# Shaping a nanobody against the mannitol operon repressor

A histidine, with a ring able both to pack and to form hydrogen bonds, stood among the hydrophobic side chains of a largely helical site. That site belonged to the target, the mannitol operon repressor of Pseudomonas syringae, and the binder was a nanobody. Nothing was measured at the bench: all structures and changes in binding came from computation.

Target sequence: MISGQDNDKLRRLINEFHDESDRGCAVITICVLEEKLLELLEARVPKCSASELRNLAPLGRLSLSVDNAYLVGVLSERNRTEFKQLIKIRNMFAHKPLEGLSFLHHDIIHLCSKLILCDMVDELILEDARHRYVCSVVMLYLSLHHELEELERITELPDRGFVFED

Starting nanobody: QVKLQQSGGGLVQPGGSLRLSCAASESIENFFMAGWYRQAPGNQRELVATILLDGYPNYADSVKGRFTISRDNAKNTVYLQMNNLEPGDTAVYYCNLVSPVSSNGFESYWGQGTQVTVSS

Modelled complex:
Amino acid sequence: MISGQDNDKLRRLINEFHDESDRGCAVITICVLEEKLLELLEARVPKCSASELRNLAPLGRLSLSVDNAYLVGVLSERNRTEFKQLIKIRNMFAHKPLEGLSFLHHDIIHLCSKLILCDMVDELILEDARHRYVCSVVMLYLSLHHELEELERITELPDRGFVFED
Amino acid sequence: QVKLQQSGGGLVQPGGSLRLSCAASESIENFFMAGWYRQAPGNQRELVATILLDGYPNYADSVKGRFTISRDNAKNTVYLQMNNLEPGDTAVYYCNLVSPVSSNGFESYWGQGTQVTVSS
Repeated sequence: MISGQDNDKLRRLINEFHDESDRGCAVITICVLEEKLLELLEARVPKCSASELRNLAPLGRLSLSVDNAYLVGVLSERNRTEFKQLIKIRNMFAHKPLEGLSFLHHDIIHLCSKLILCDMVDELILEDARHRYVCSVVMLYLSLHHELEELERITELPDRGFVFED
Repeated sequence: QVKLQQSGGGLVQPGGSLRLSCAASESIENFFMAGWYRQAPGNQRELVATILLDGYPNYADSVKGRFTISRDNAKNTVYLQMNNLEPGDTAVYYCNLVSPVSSNGFESYWGQGTQVTVSS
């Protein structure tokens, strides 16, 4: 069972979807995942300033931040792939804000059909695109949160002396 | 361990209505999703309806417009209102709750099943 604080965060995440359009859902979920990813990166790299951390996680460059998280070992290849698929779905909603896109649109349905985390519960059959999307967001969020609790900070490389022999 | 107790169901004539209930042993606010599935003899279990924590529902095409899934957080109960029942709706109905249990998975909890029989 997830801890009480983690359950509250999950409840707040899902409550942000309440009365939200499908576009609002896609935007909010990616914002929440990005925030968790930044926490992961901050906990992983040697201690640094917020501006130095932004070199790994530049604003407006979430796909790059995801790749950098993979490279520093806080994101598995499976979760990297899923995160990028979720970003792709959000980008569809963001690129065409006035076209009334929804989780019923055939292109969105197709992209949601490629999500994999939502399919990892053997007894759960998710055919609805929005259900698939939300499930994968929740699973990714929880996976990132678990990694935050388990990860170790990269050790800063120490300065080495130079030794010359006669 | 979460326990689900189903009630409602029984024998009804075509065109009739039933409401199935699924009471959970703990707060259903902790569950990501709830659902109803059904299984007729000789068939695979099929999805009937699901509802996310935020109240967003999904229905199988065969029941759209006739069935309504809902949840009552105060009573820790999930409902399936079934209207305008047809003989093809005859099956054992199962409720399902899905909870995240770790960063790596979900757990699924099932009720004991409730027979619904629609016969002329």

Numbering runs sequentially along each chain and follows no antibody scheme. At the start, the target's histidine, His131, was surrounded by CDR1 and CDR2 residues, while CDR3 met hydrophobic target residues such as Leu124 and Met139. Each candidate carried one or two swaps in the nanobody and was compared with the reference, the best design up to that point.

## 1. p.Glu29Ser

The CDR1 swap p.Glu29Ser reduced predicted binding. Glu29 had only grazed the target's Arg11, yet with serine the nanobody could not be placed reliably. Losing a charge attraction may have mattered, though so faint a contact explained little.

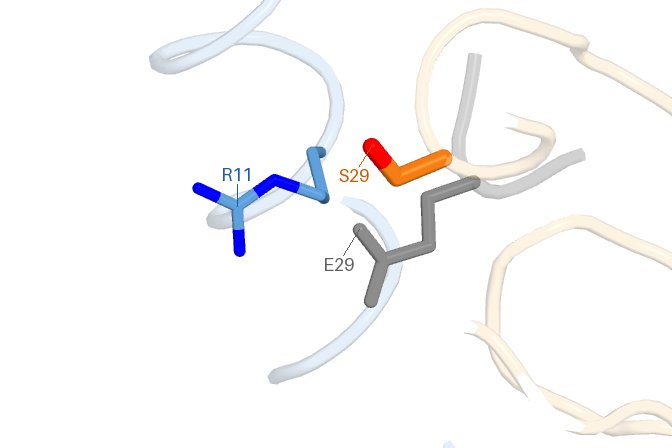
The swap p.Glu29Ser near target Arg11, with the old side chain in gray, the new one in orange and the target in blue. Only one of the repeated predictions is pictured each time, with dashes for its possible hydrogen bonds; the description keeps to bonds found in a majority of the models.

## 2. p.Asn96Phe and p.Ser108Lys

Together, p.Asn96Phe and p.Ser108Lys in CDR3 left predicted binding essentially unchanged. Asn96 had brushed the target's Leu124, whereas phenylalanine found no stable partner. Position 108 traded a faint touch on target Glu123 for equally faint ones on Val121 and Asp122. Neither swap was kept.

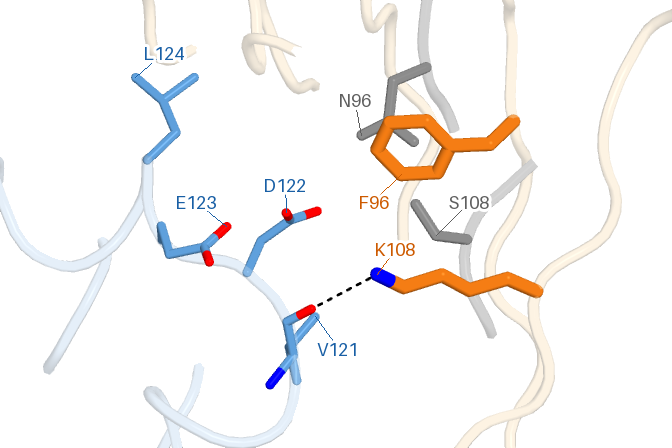
The swaps p.Asn96Phe and p.Ser108Lys beside target Val121, Asp122, Glu123 and Leu124.

## 3. p.Leu53Asp

The calculation disfavored p.Leu53Asp in CDR2. Leucine had rested against the target's Ile14, and the aspartate candidate had no dependable pose. A carboxylate is costly to strip of water, and a hydrocarbon neighbor probably offered nothing in return.

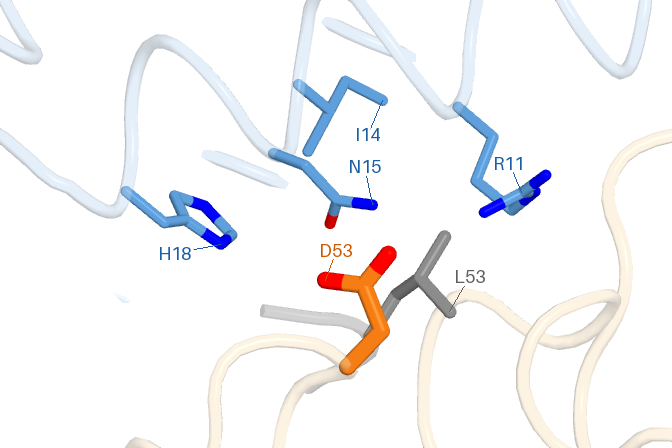
The swap p.Leu53Asp among target Arg11, Ile14, Asn15 and His18.

## 4. p.Thr50Leu and p.Gly105Pro

Computed binding went down with p.Thr50Leu and p.Gly105Pro, and no convincing complex emerged. Thr50 in CDR2 had hydrogen-bonded to the target's His131, which a leucine side chain cannot do. Gly105 in CDR3 had skimmed target Met139, and proline would restrict the backbone there. Either swap could have been responsible.

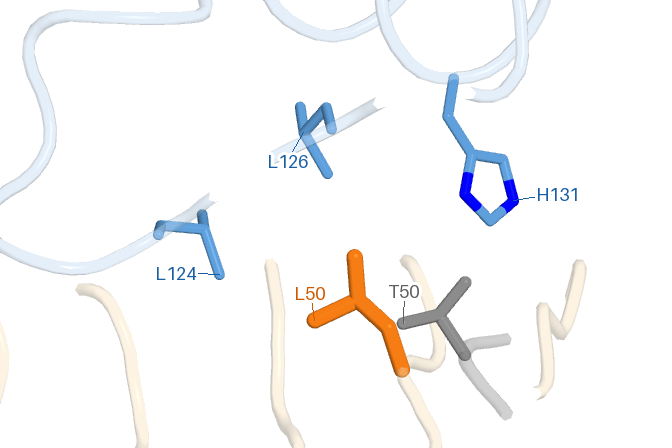
The swap p.Thr50Leu with target Leu124, Leu126 and His131.

## 5. p.Asp54Glu

With p.Asp54Glu in CDR2, predicted binding was greatly improved. Aspartate had lain against the target's Phe17 and formed a salt bridge with Arg130. Glutamate paired with target Arg11 instead, also packing against it, and the whole pose shifted. Binder Phe32 left target Cys135 and gained Met139 and Leu142, while binder Asn30 lost its hydrogen bond to Arg11.

The charge was the same, so the extra methylene probably supplied the reach for a better overall arrangement. This candidate became the reference.

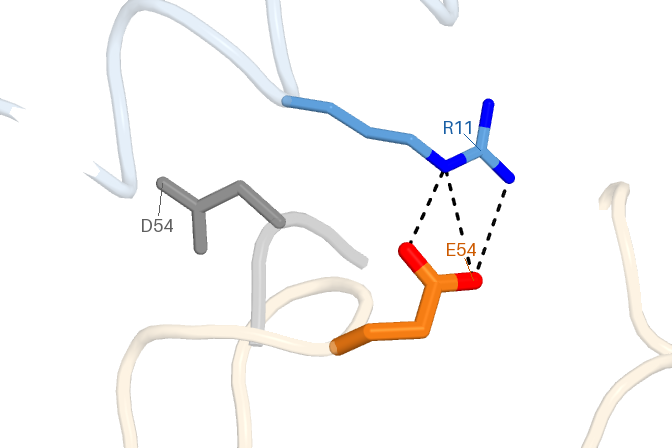
The swap p.Asp54Glu at target Arg11, with the old binder laid onto the new pose.

## 6. p.Leu52Ile

The CDR2 swap p.Leu52Ile was predicted to be advantageous. In the shifted pose, leucine had touched the target's Val134 and Cys135; isoleucine kept these and added Ile14, His131 and Val138. Binder Thr50 also regained its hydrogen bond to His131. Since the two residues are isomers, branching nearer the backbone apparently fitted this hydrophobic patch better. Ile52 joined Glu54 in the reference.

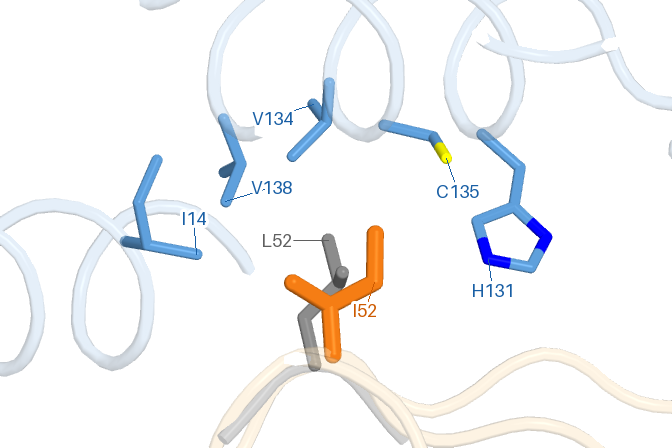
The swap p.Leu52Ile amid target Ile14, His131, Val134, Cys135 and Val138.

## 7. p.Gly55Ala and p.Pro100Met

The pair p.Gly55Ala and p.Pro100Met was predicted to be tolerated, without benefit. Pro100 in CDR3 had leaned on the target's His146; methionine bonded to that residue through its backbone and spread over Met139, Leu142 and Ser143. Position 55 exchanged a backbone hydrogen bond to target Asn15 for packing against Asn15 and His18. Hydrogen bonds lost by binder Tyr56 and Asn58 may have offset the gains, and the reference stood.

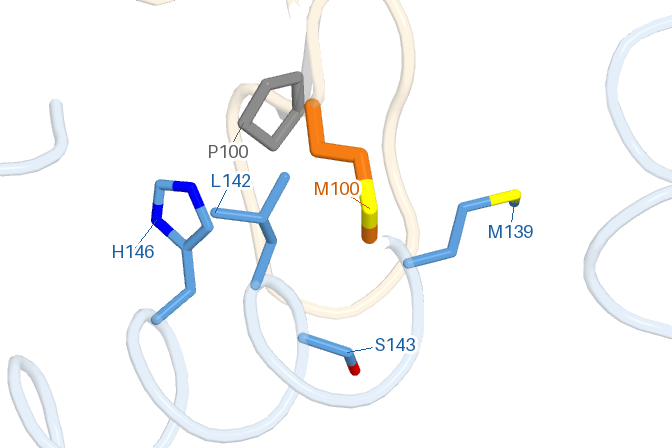
The swap p.Pro100Met with target Met139, Leu142, Ser143 and His146.

## 8. p.Glu54Asp

Restoring the shorter acid through p.Glu54Asp lowered computed binding. In the reference, Glu54 combined its salt bridge to the target's Arg11 with backbone and side-chain hydrogen bonds to Asn15. Aspartate kept only the salt bridge, again suggesting that length mattered beyond charge alone.

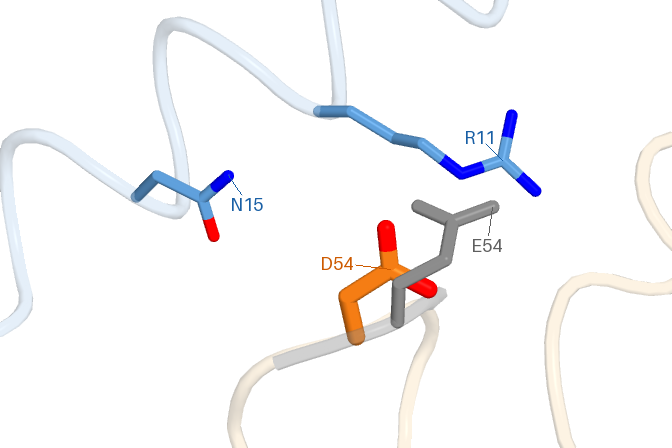
The swap p.Glu54Asp beside target Arg11 and Asn15.

## 9. p.Tyr56Trp

Predicted binding held roughly steady with p.Tyr56Trp in CDR2. Both rings covered the target's Ile14, Phe17, His18 and Val134. Tryptophan gave up target His131 and the hydrogen bond to Arg130, but reached Cys25 and bonded to the backbone of Ile14. The trade appeared even, and tyrosine stayed.

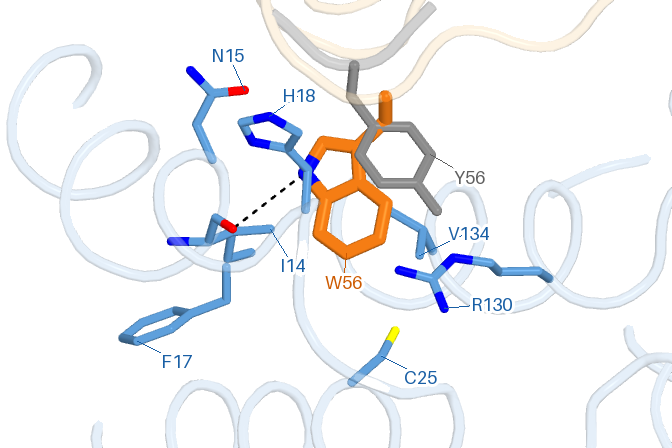
The swap p.Tyr56Trp among target Ile14, Phe17, His18, Cys25, Arg130 and Val134.

## 10. p.Ser108Tyr

The swap p.Ser108Tyr was disfavored by the calculation. Serine had scarcely met the target's Val121 and Glu123, whereas tyrosine pressed on Val121 and hydrogen-bonded to the backbones of Met120 and Val121. However, binder Met33 and Val98 both lost target Leu124, and binder Thr50 stopped packing against His131. The bulky ring may have won its contacts at the expense of more useful ones.

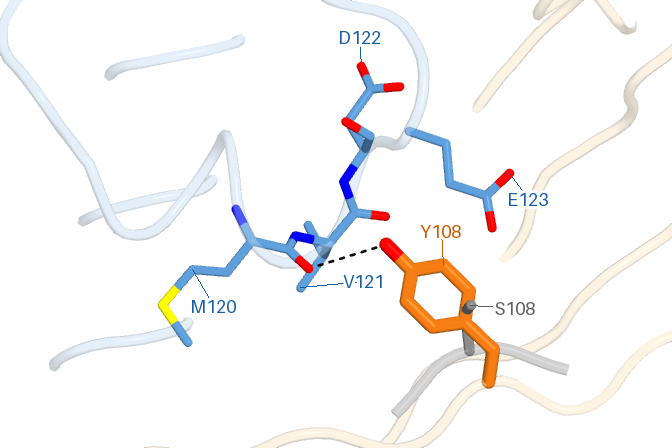
The swap p.Ser108Tyr alongside target Met120, Val121, Asp122 and Glu123.

## 11. p.Ile52Thr

Computed binding fell sharply with p.Ile52Thr. Isoleucine had nestled among the target's Ile14, His131, Val134, Cys135 and Val138, while threonine yielded no trustworthy placement. Threonine is branched in the same way but is smaller and polar, so the patch seemed to require hydrophobic bulk as well as shape.

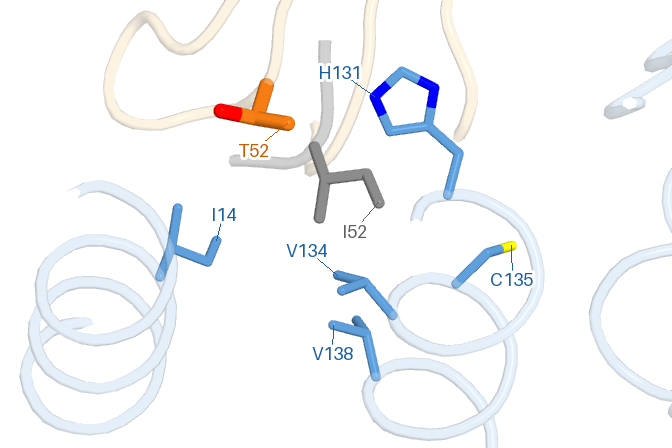
The swap p.Ile52Thr amid target Ile14, His131, Val134, Cys135 and Val138.

## 12. p.Leu53Met and p.Tyr56His

Combining p.Leu53Met with p.Tyr56His was predicted to be damaging. Methionine preserved leucine's contacts with the target's Leu10, Arg11 and Ile14. Histidine retained target His18 and Val134 but lost Ile14, Phe17, His131 and the bond to Arg130. The smaller, more polar ring was the likelier cause, although neither swap was tested alone.

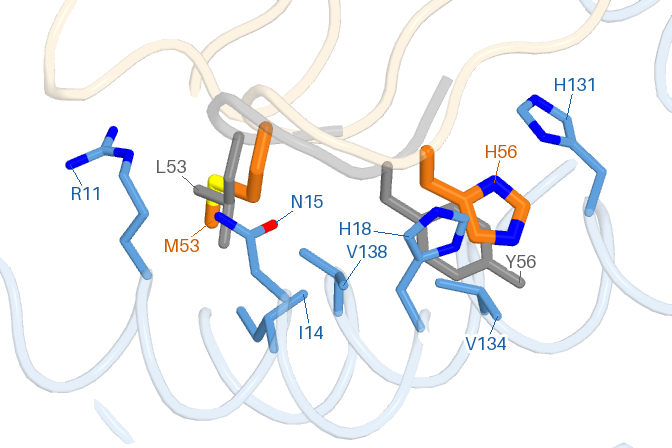
The swaps p.Leu53Met and p.Tyr56His with target Arg11, Ile14, His18, His131 and Val134.

## 13. p.Ser108Pro

The calculation was largely indifferent to p.Ser108Pro. Proline settled against the target's Val121, which serine had only brushed, and contacts elsewhere were undisturbed. This peripheral position seemed to accommodate a compact ring more easily than tyrosine. Serine was retained.

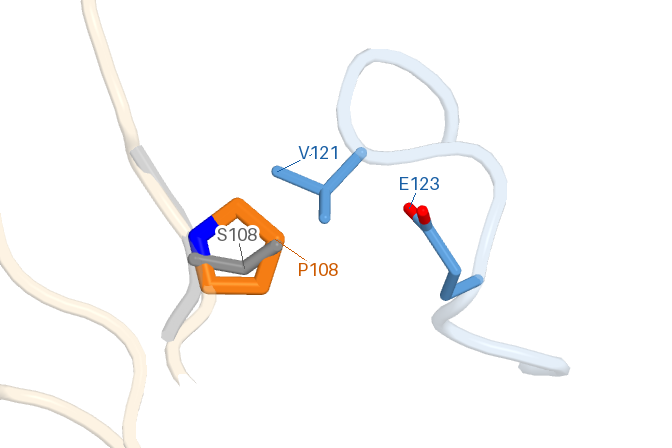
The swap p.Ser108Pro near target Val121 and Glu123.

## 14. p.Thr50His and p.Ser102Thr

With p.Thr50His and p.Ser102Thr, predicted binding was about the same. His50 lacked threonine's hydrogen bond to the target's His131 but still packed there and added Leu126. Framework residues Tyr37 and Leu47 picked up target Ile125, while position 102 remained at the fringe of His146. The hydrogen bond therefore looked replaceable, but the pair was not adopted.

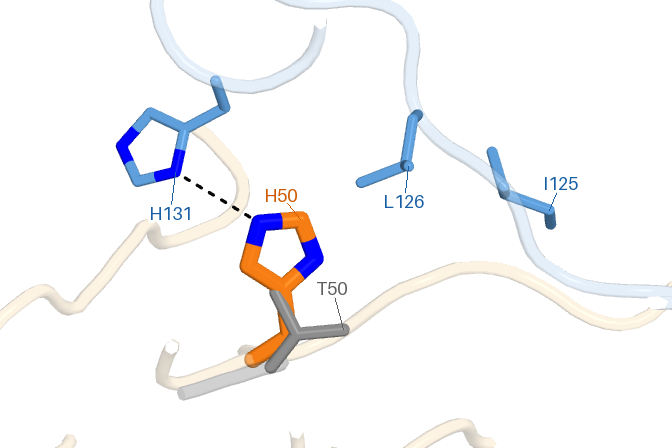
The swap p.Thr50His with target Ile125, Leu126 and His131.

## 15. p.Glu54Asp and p.Gly55Arg

The calculation strongly disfavored p.Glu54Asp together with p.Gly55Arg. Asp54 again kept the target's Arg11 and lost Asn15. Arg55 engaged Asn15 through its side chain, where glycine had used its backbone, and formed a salt bridge with target Asp19. The drop exceeded that for p.Glu54Asp alone, suggesting that arginine added a cost its contacts did not explain.

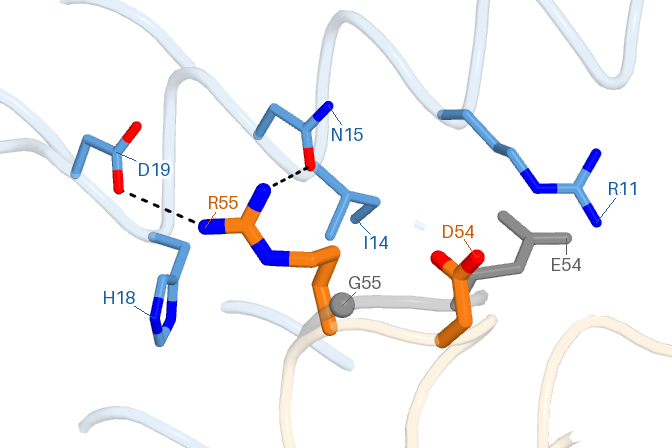
The swaps p.Glu54Asp and p.Gly55Arg beside target Arg11, Ile14, Asn15, His18 and Asp19.

## 16. p.Gly105Asn

The CDR3 swap p.Gly105Asn made no appreciable difference to computed binding. Glycine had no lasting target contact in the reference, and asparagine only just reached the target's Arg78. There was apparently little to gain, and glycine remained.

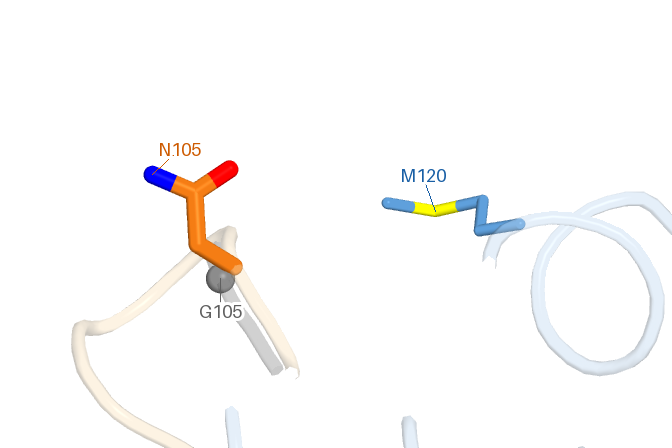
The swap p.Gly105Asn shown with target Met120.

## 17. p.Pro100Tyr

The swap p.Pro100Tyr was predicted to be neutral. Tyrosine kept proline's contact with the target's His146 and added Ser143. Meanwhile, binder Ser103 lost His146 and binder Asn104 lost its hydrogen bonds to target Arg78. Gains and losses within CDR3 may have cancelled, and the reference was kept.

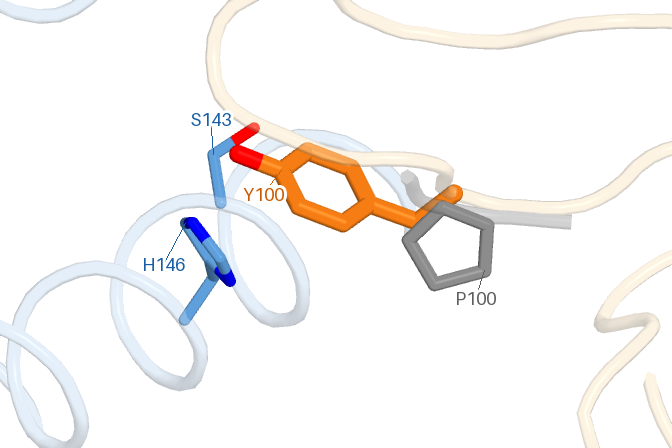
The swap p.Pro100Tyr next to target Ser143 and His146.

## 18. p.Asn30Ser and p.Pro100Met

Computed binding went up with p.Asn30Ser and p.Pro100Met. Asn30 in CDR1 had been left without a steady partner, whereas serine touched the target's Met1. Met100 again extended beyond proline's reach to target Met139, Leu142 and Ser143, with a backbone bond to His146. Framework Leu47 gained target Leu124, Ile125 and Leu126, although binder Asn58 and Asn104 each lost hydrogen bonding.

Met100 had made the same contacts alongside p.Gly55Ala without a net gain, so neither swap could be credited alone. Both were carried forward.

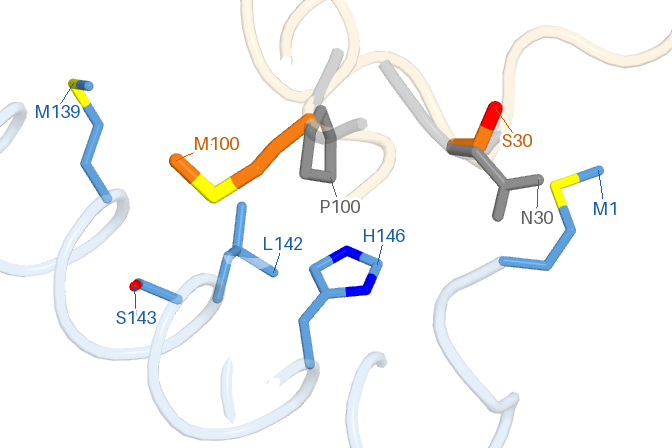
The swaps p.Asn30Ser and p.Pro100Met with target Met1, Met139, Leu142, Ser143 and His146.

## What the predictions favored

The best design was candidate 18, carrying p.Asn30Ser, p.Leu52Ile, p.Asp54Glu and p.Pro100Met. Its predicted binding was far better than that of the starting nanobody, and its interface was modelled with confidence.

Final nanobody: QVKLQQSGGGLVQPGGSLRLSCAASESIESFFMAGWYRQAPGNQRELVATIILEGYPNYADSVKGRFTISRDNAKNTVYLQMNNLEPGDTAVYYCNLVSMVSSNGFESYWGQGTQVTVSS

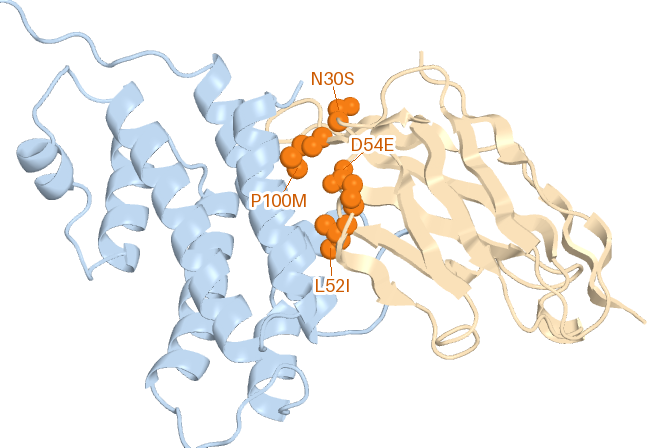
The whole final complex, with the target in pale blue, the binder in pale orange and side chains that differ from the start as orange spheres.

The clearest preferences lay in CDR2. The predictions favored isoleucine at binder position 52, against the target's His131, Val134, Cys135 and Val138, and glutamate at 54, paired with target Arg11. They also supported a hydrophobic residue at 53, against target Ile14, and probably a large aromatic at 56, where tyrosine and tryptophan served about equally.

Around this core, binder Phe32, Met33, Leu47 and Phe106 covered hydrophobic parts of the target's helices and its Leu124 loop. Met100 was favored in company with Ser30, while swaps at 105 and 108 offered no gain.

The predictions argued against a small polar residue at 52, aspartate at 53 or 54, arginine at 55 beside Asp54, serine in place of Glu29, and a bulky aromatic at 108. Above all, they favored side chains whose length and branching fitted the site, and new contacts alone were often not enough.